# Shaping a minibinder against Cas2

The target is Cas2 from Methanosphaera, a CRISPR-associated endonuclease. The site of interest lies mostly on its beta strands, where a surface rich in isoleucine is bordered by polar side chains.

Target sequence: MLTIIIYDIKETNNRNKVIKKLQHYGLKRIQKSAFMGDIKLSYKKELTLALQENIQASKDSIIIIPVCNTCQEKIITHGTPLKYTEDEYVIE

The starting design, a helical minibinder of 66 residues: SEDEEQLKRILELLLRIARKYAGNSESLVKKVFRAGEAVAKLFGPEYEELVEEFREEMREILRERS

Here is the predicted structure of the unmutated complex.
Amino acid sequence: MLTIIIYDIKETNNRNKVIKKLQHYGLKRIQKSAFMGDIKLSYKKELTLALQENIQASKDSIIIIPVCNTCQEKIITHGTPLKYTEDEYVIE
Amino acid sequence: SEDEEQLKRILELLLRIARKYAGNSESLVKKVFRAGEAVAKLFGPEYEELVEEFREEMREILRERS
């Protein structure tokens, strides 16, 4: 599933850890604070948890954007615990 | 084309994110702006009209914050 990840991470060490994790999952850096790539749906939960380990919730943001209409329906149908209604995930 | 529709979809999603979080962080909105430009560049130069529409919407969001 094509996915875009945008982040705003204040602390440099945490930002670098997130960058390394995104590269580990095979995502390509498209901009200073943005990655894009094809991620299997089965890896989405694991990736979300791994990224959360490297942020300060009150200061940092990570947005995970699945870019597929079928995936949007599946997310809604699954009742995912992420509180977003419009085809995006935000980790704050 | 299929590429055009996919790019429109991506840019519309990014605009919704920017509007939703405009009151929270100017830094995040700017990062969304740059990400949209980067994605459009990967699709190619033939979609410049779509990109310019995206830029104008993003500039308006940023102006409303200030």
């Amino acid at each position: 599933m094509l996915t875009i990840i945008i982040y705003d991470i204040k602390e440099t060490n945490n930002r670098n850890k997130v960058i390394k994790k995104l590269q580990h999952y095979g995502l390509k850096r498209i901009q200073k604070s943005a990655f894009m790539g094809d991620i299997k749906l089965s890896y989405k939960k694991e990736l979300t948890l791994a990224l959360q380990e490297n942020i300060q919730a009150s200061k940092d943001s990570i947005i995970i954007i699945p870019v597929c209409n079928t995936c949007q329906e599946k997310i809604i149908t699954h009742g995912t615990p992420l509180k977003y209604t419009e085809d995006e995930y935000v980790i704050e | 084309s299929e590429d055009e529709e996919q790019l429109k979809r991506i840019l519309e999603l990014l605009l919704r994110i920017a509007r939703k979080y405009a009151g929270n962080s100017e830094s995040l909105v700017k990062k969304v702006f740059r990400a949209g430009e980067a994605v459009a560049k990967l699709f190619g130069p033939e979609y410049e009209e779509l990109v310019e529409e995206f830029r104008e919407e993003m500039r308006e969001i940023l102006r409303e914050r200030s």

Nobody has measured binding here; every structure and outcome comes from a computational prediction.

At the start, the binder's first helix lays I10, L13 and I17 across target I4, I63, I65 and V67. Its second helix runs from S27, beside target D8, past target I6, to L42, beside target I30. Each trial mutates the best design so far, called the reference, and is judged against it.

## Trial 1: A35->M, A38->E and V39->L

Are A35->M, A38->E and V39->L together neutral for binding? No, they are predicted to be very harmful. In the reference, these second-helix residues cover target I6, I30, Q31 and M36, but the variant cannot be placed reliably. Crowding by larger side chains is plausible, though no single mutation can be blamed. None is kept.

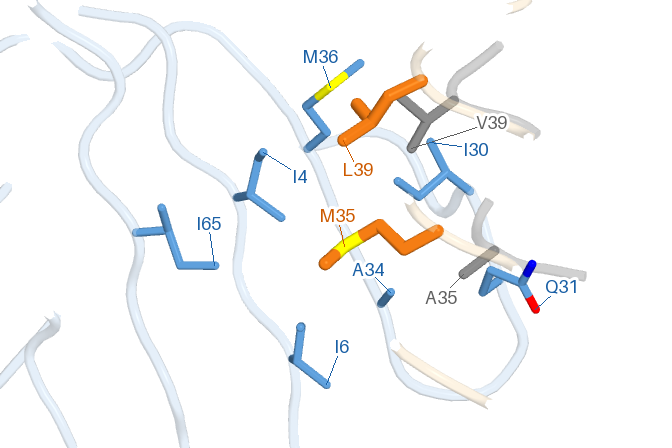
A35->M and V39->L near target I6, I30 and M36, with old side chains gray, new ones orange and target residues blue. In every panel, a dashed line is a polar contact in that particular model; the discussion ignores those that don't recur across predictions.

## Trial 2: Y21->E

Is the Y21->E variant a poorer binder than the reference? No, it is predicted to be about equivalent. Neither tyrosine nor glutamate at this first-helix position holds a steady contact with the target, which may be why trading a ring for a charge matters so little. Y21 stays.

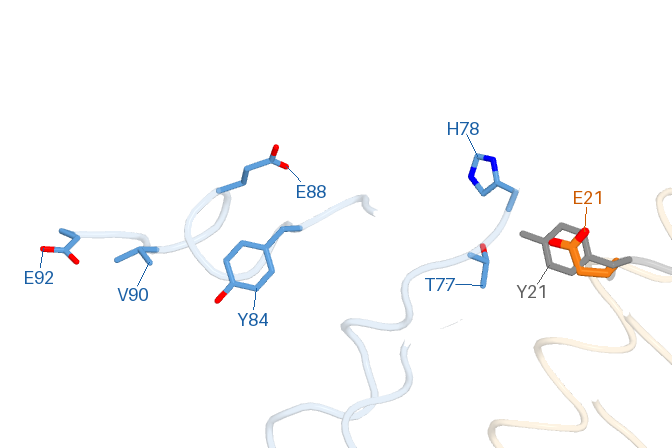
Y21->E with target Y84, E88 and V90.

## Trial 3: I17->A

Would I17->A compromise the binder's hold? Unlikely; the predicted hold tightens. Isoleucine on the first helix rests against target I63 and I65, whereas alanine only grazes them and I75. Lighter contact does not itself explain a gain, but a small side chain may let the helix settle more comfortably over the strands. This variant becomes the reference.

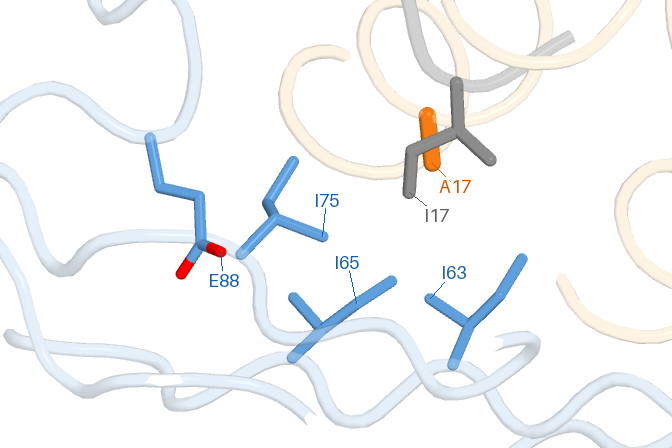
I17->A beside target I63, I65 and I75.

## Trial 4: E2->A, K20->L and V32->I

What would you expect E2->A, K20->L and V32->I to do to binding strength? Next to nothing, according to the prediction. Binder position 2 has no lasting contact either way, and position 20 swaps a glancing touch on target E88 for one on I75. On the second helix, I32 keeps valine's contact with target I6 and adds I63, with no net benefit for the set. The reference stands.

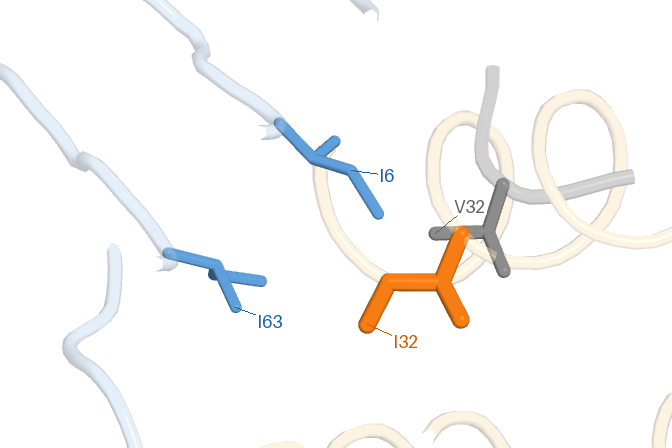
V32->I beside target I6 and I63.

## Trial 5: S27->R

In what direction, if any, would S27->R move binding? Predicted binding stays about where it is. On the second helix, serine's hydrogen bond to target D8 becomes a salt bridge, and the binder shifts. Arginine also brings its positive charge near target K10, so repulsion may cancel the attraction. S27 is retained.

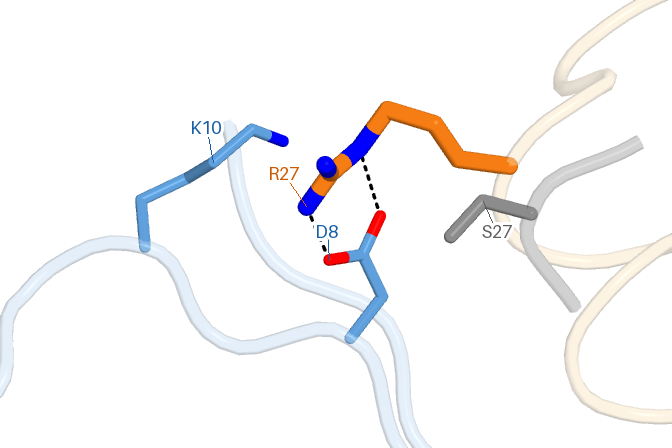
S27->R with target D8 and K10.

## Trial 6: L13->M, L28->A and A35->I

Which way do L13->M, L28->A and A35->I push binding? Steeply downward, in the prediction. In the reference, L13 lies against target I65 and V67, L28 against S61 and I63, and A35 against I6. The variant has no dependable placement. A hollow at 28 or excess bulk at 35 could be responsible, but their effects cannot be separated from that of M13. All are dropped.

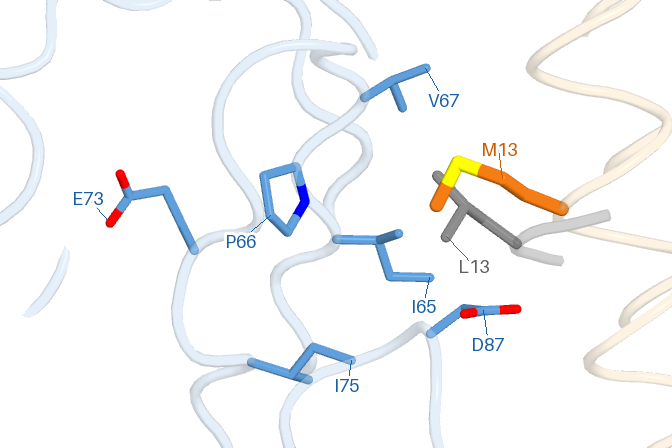
L13->M near target I65, P66 and V67.

## Trial 7: L28->M, V29->F and V39->I

Is the combination of L28->M, V29->F and V39->I a neutral change? No, it is predicted to benefit binding. M28 keeps leucine's contacts with target S61 and I63 and also reaches I6, Y7 and D8. I39 sits firmly against target I4, I30 and M36, which valine only brushes in the reference. Position 29 makes no steady contact before or after, and binder A38 loses target I30.

Flexible methionine and slightly larger isoleucine plausibly fill space toward either end of the second helix, although the credit belongs to the set. All three mutations enter the reference.

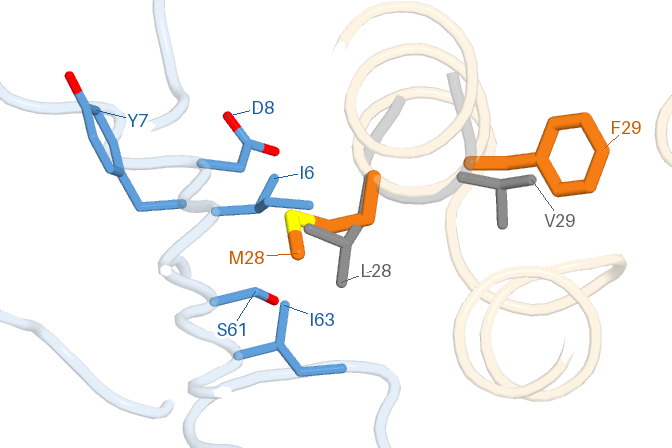
L28->M and V29->F with target I6, Y7, D8, S61 and I63.

## Trial 8: I10->V, K20->E and A35->E

Do I10->V, K20->E and A35->E make a poorer binder? Yes, the prediction is a far poorer one. In the reference, I10 contacts target I4 and V67, K20 skims T85, and A35 faces I6. No convincing complex emerges for the variant. Placing a charge against target I6 is one suspect, though this trial alone cannot single it out. The reference is unchanged.

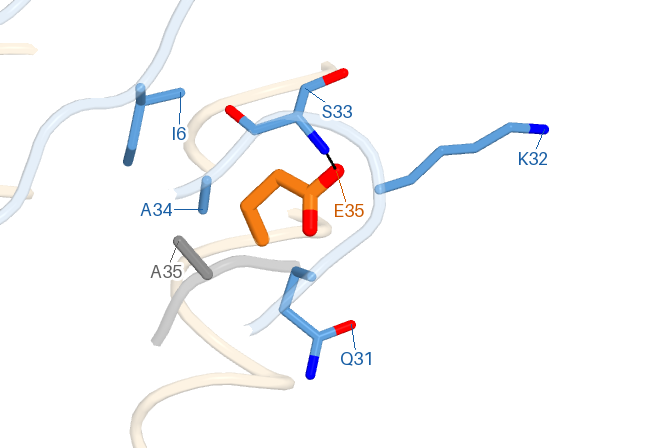
A35->E near target I6, Q31 and S33.

## Trial 9: L42->I

Would L42->I loosen the binder's grip? Probably not; the modelled grip is much the same. Both isomers lean on target I30 from the far end of the second helix, suggesting that this spot is indifferent to where the side chain branches. Leucine stays.

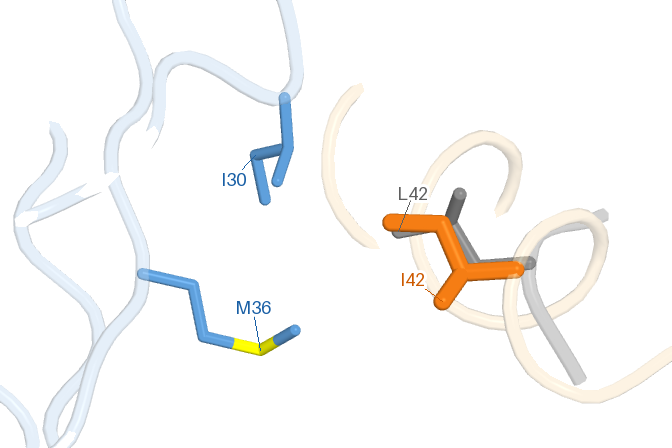
L42->I beside target I30 and M36.

## Trial 10: A35->E

What should we expect from A35->E alone? Much weaker predicted binding. Alanine contacts target I6, while glutamate also reaches Q31, S33 and A34 and hydrogen bonds to the S33 backbone. The binder shifts, and its S27 gains a hydrogen bond to target K10. However, binder L13 loses target V67, V32 loses I6, and R34 loses Q31.

A long, charged side chain seems to fit here only by disturbing packing elsewhere, so a residue can gain contacts while the design suffers. A35 remains.

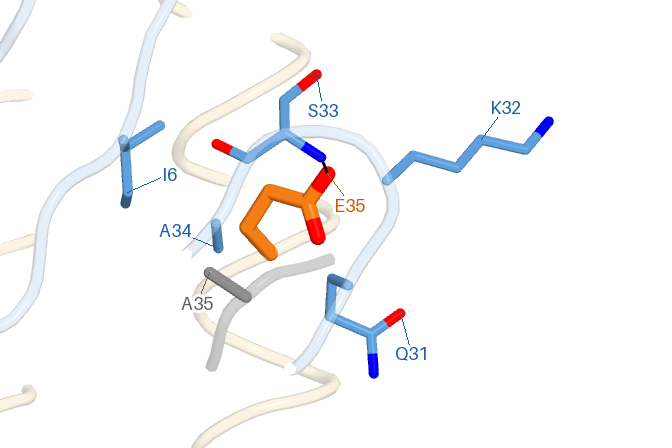
A35->E among target I6, Q31, K32, S33 and A34.

## Trial 11: A17->Y

Where, if anywhere, would A17->Y move binding? Downward, as modelled. Tyrosine restores close contact with target I63 and I65, which alanine hardly reaches, but binder V32 comes away from target I6. Both isoleucine and tyrosine fare worse than alanine here, suggesting that bulk on this part of the first helix hinders the seating of the binder. A17 is kept.

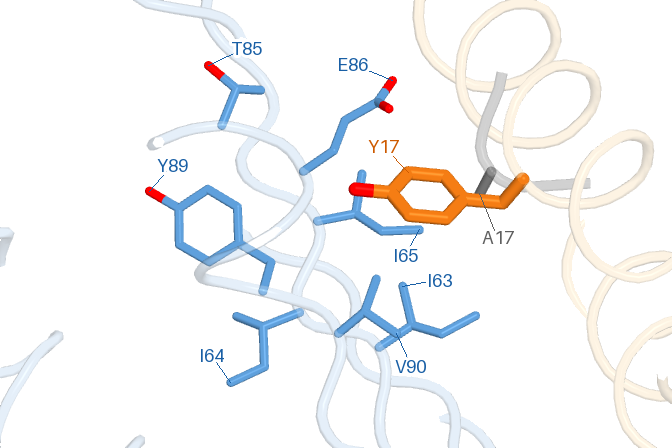
A17->Y with target I63, I65 and nearby residues.

## Trial 12: V32->N

In which direction does V32->N push binding? The prediction falls sharply. Valine meets target I6 in the middle of the interface, and with asparagine no trustworthy arrangement is found. The two are similar in size, so the likely cost is burying a polar amide against a side chain that offers no hydrogen bonds. V32 stays.

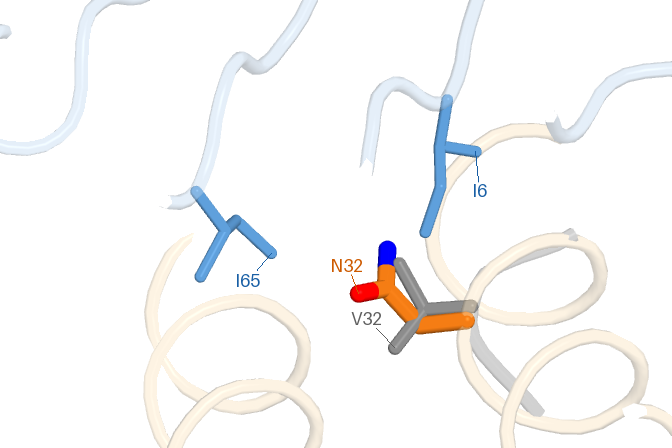
V32->N near target I6 and I65, with the variant laid onto the earlier design's pose.

## Trial 13: M28->R, K31->N and V32->W

Are M28->R, K31->N and V32->W neutral as a group? No, they are computed to be severely detrimental, and the binder sits differently. R28 gives up methionine's hydrophobic contacts to lie by target D8 and K10, forming a salt bridge with D8 and a hydrogen bond to the K59 backbone. N31 loses lysine's packing on target D8 and S33 and its hydrogen bond to S33.

W32 extends beyond target I6 to cover the patch M28 occupies in the reference. The large ring may force the rearrangement, but that is not tested separately. The set is discarded.

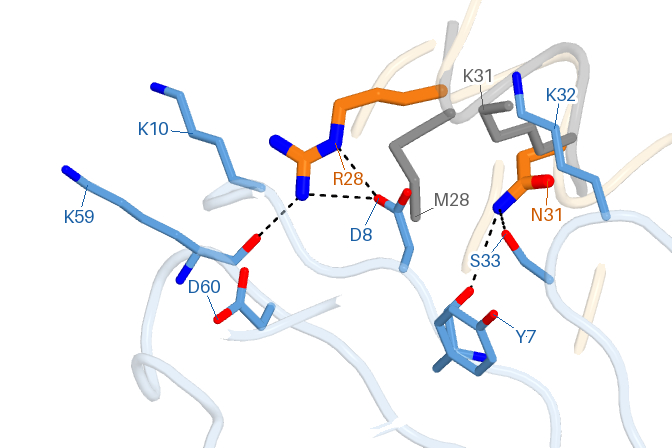
M28->R and K31->N near target D8, K10, S33 and K59, with the old binder laid onto the new pose.

## Trial 14: K20->E, K31->T and I39->K

Is the variant with K20->E, K31->T and I39->K a weaker binder than the reference? Yes, it is predicted to be far weaker. Its placement is too uncertain to read, so we reason from the reference, where K20 only grazes target T85. Threonine at 31 may fall short of target D8 and S33, while lysine at 39 would put a charge among hydrophobic I4, I30 and M36. Either could contribute, and nothing is carried forward.

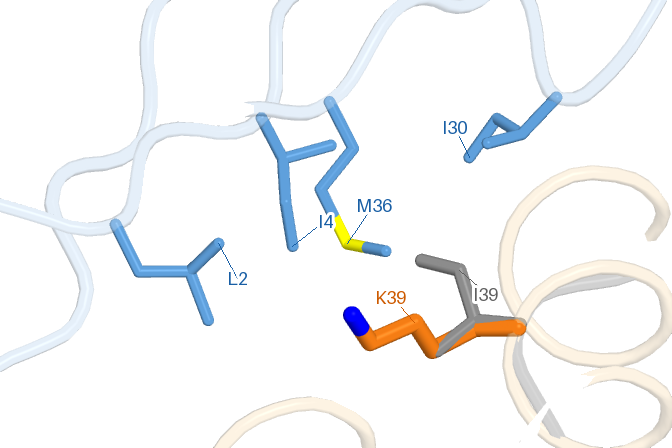
I39->K near target I4, I30 and M36, with the variant superimposed on the earlier design's pose.

## Trial 15: S25->W, K31->T and A38->Y

Would S25->W, K31->T and A38->Y undermine the binder's hold? Yes, the predicted hold suffers badly. In the reference, S25 lies in the loop with no steady target contact, K31 engages target D8 and S33, and A38 sits against Q31. The variant finds no clear position. Losing lysine's reach or crowding target Q31 with tyrosine could explain this, but the cause is unresolved. The reference stands.

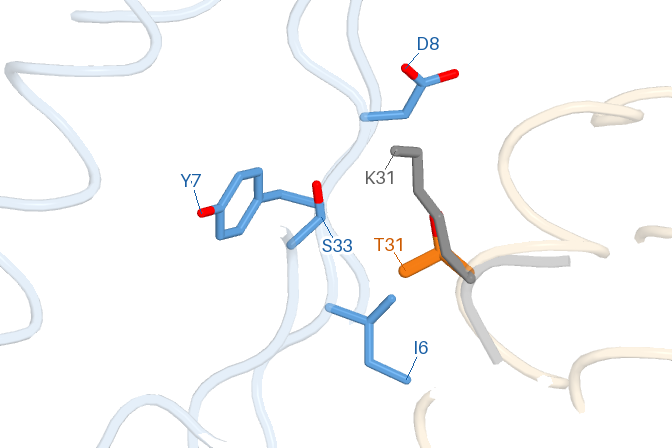
K31->T with target I6, Y7, D8 and S33.

## Trial 16: L42->S

What, if anything, would you expect L42->S to do to binding? Little or nothing, the prediction says. Serine gives up leucine's contact with target I30 at no evident cost. Since isoleucine is also tolerated, this contact at the edge of the site appears dispensable. The reference keeps L42.

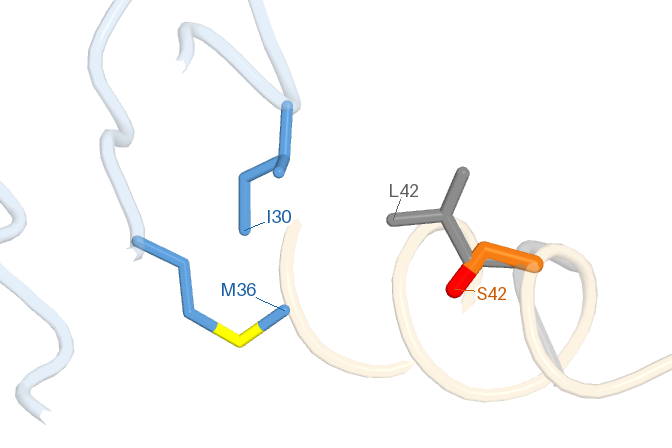
L42->S beside target I30 and M36.

## Trial 17: N24->Y, S25->V and M28->W

Which way, if any, would N24->Y, S25->V and M28->W move binding? Far downward, as computed. Loop positions 24 and 25 have no steady target contact in either design, and W28 touches the same target residues as methionine. Yet binder S27 loses its hydrogen bond to target D8, V32 loses I6, and A38 loses Q31. The rigid ring may prop the second helix away, though the loop mutations could also matter. None is adopted.

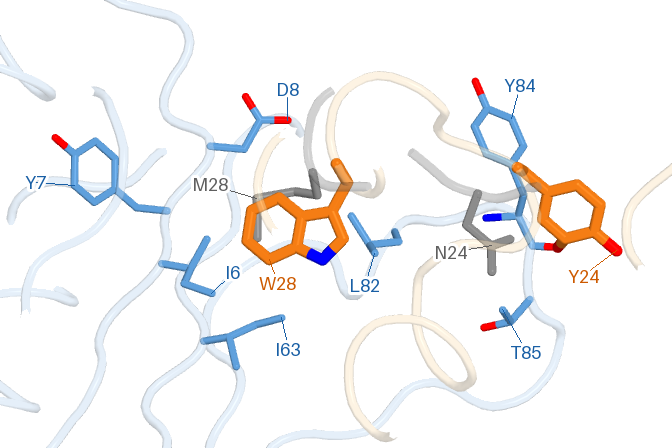
M28->W and N24->Y with target I6, D8, I63 and Y84.

## The resulting design and its lessons

The best design overall comes from trial 7. It carries I17->A, L28->M, V29->F and V39->I, is predicted to bind better than the start, and has a confidently modelled interface.

Final sequence: SEDEEQLKRILELLLRAARKYAGNSESMFKKVFRAGEAIAKLFGPEYEELVEEFREEMREILRERS

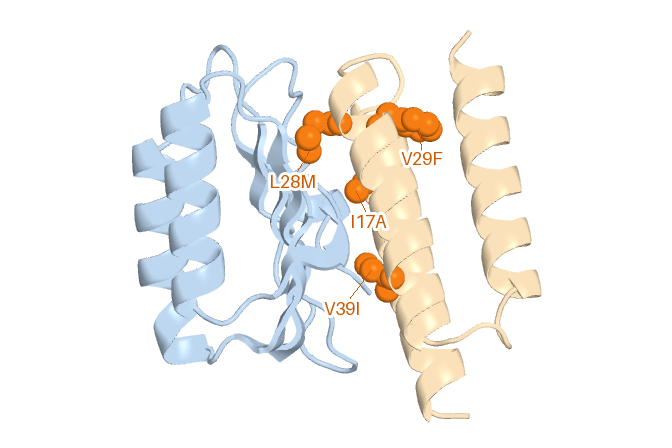
The whole final complex, with the target pale blue, the binder pale orange and side chains that differ from the start as orange spheres.

The predictions favor a closely fitted hydrophobic face over the target's strands. Binder M28, V32 and A35 gather around target I6, while I39 covers target I4, I30 and M36. Methionine at 28 and isoleucine at 39 are favored as part of a set with F29. Position 32 appears to need a modest hydrophobic side chain, valine or isoleucine, and alanine does best among the residues tried at 17 and 35. Binder I10 and L13 extend the face over target I4, I65 and V67, though neither is tested alone.

At the polar border, the favored design keeps S27 and K31 hydrogen bonded to target D8 and S33, respectively. Every variant lacking K31 fares badly, but each carries other mutations too. Binder positions 21, 27 and 42 tolerate the substitutions tried.

The predictions argue against polarity at 32, a long charged side chain at 35 and bulk at 17, and, less directly, against tryptophan at 28 or 32 and charge at 39. They favor side chains that fill the available space while leaving the second helix seated on target I6.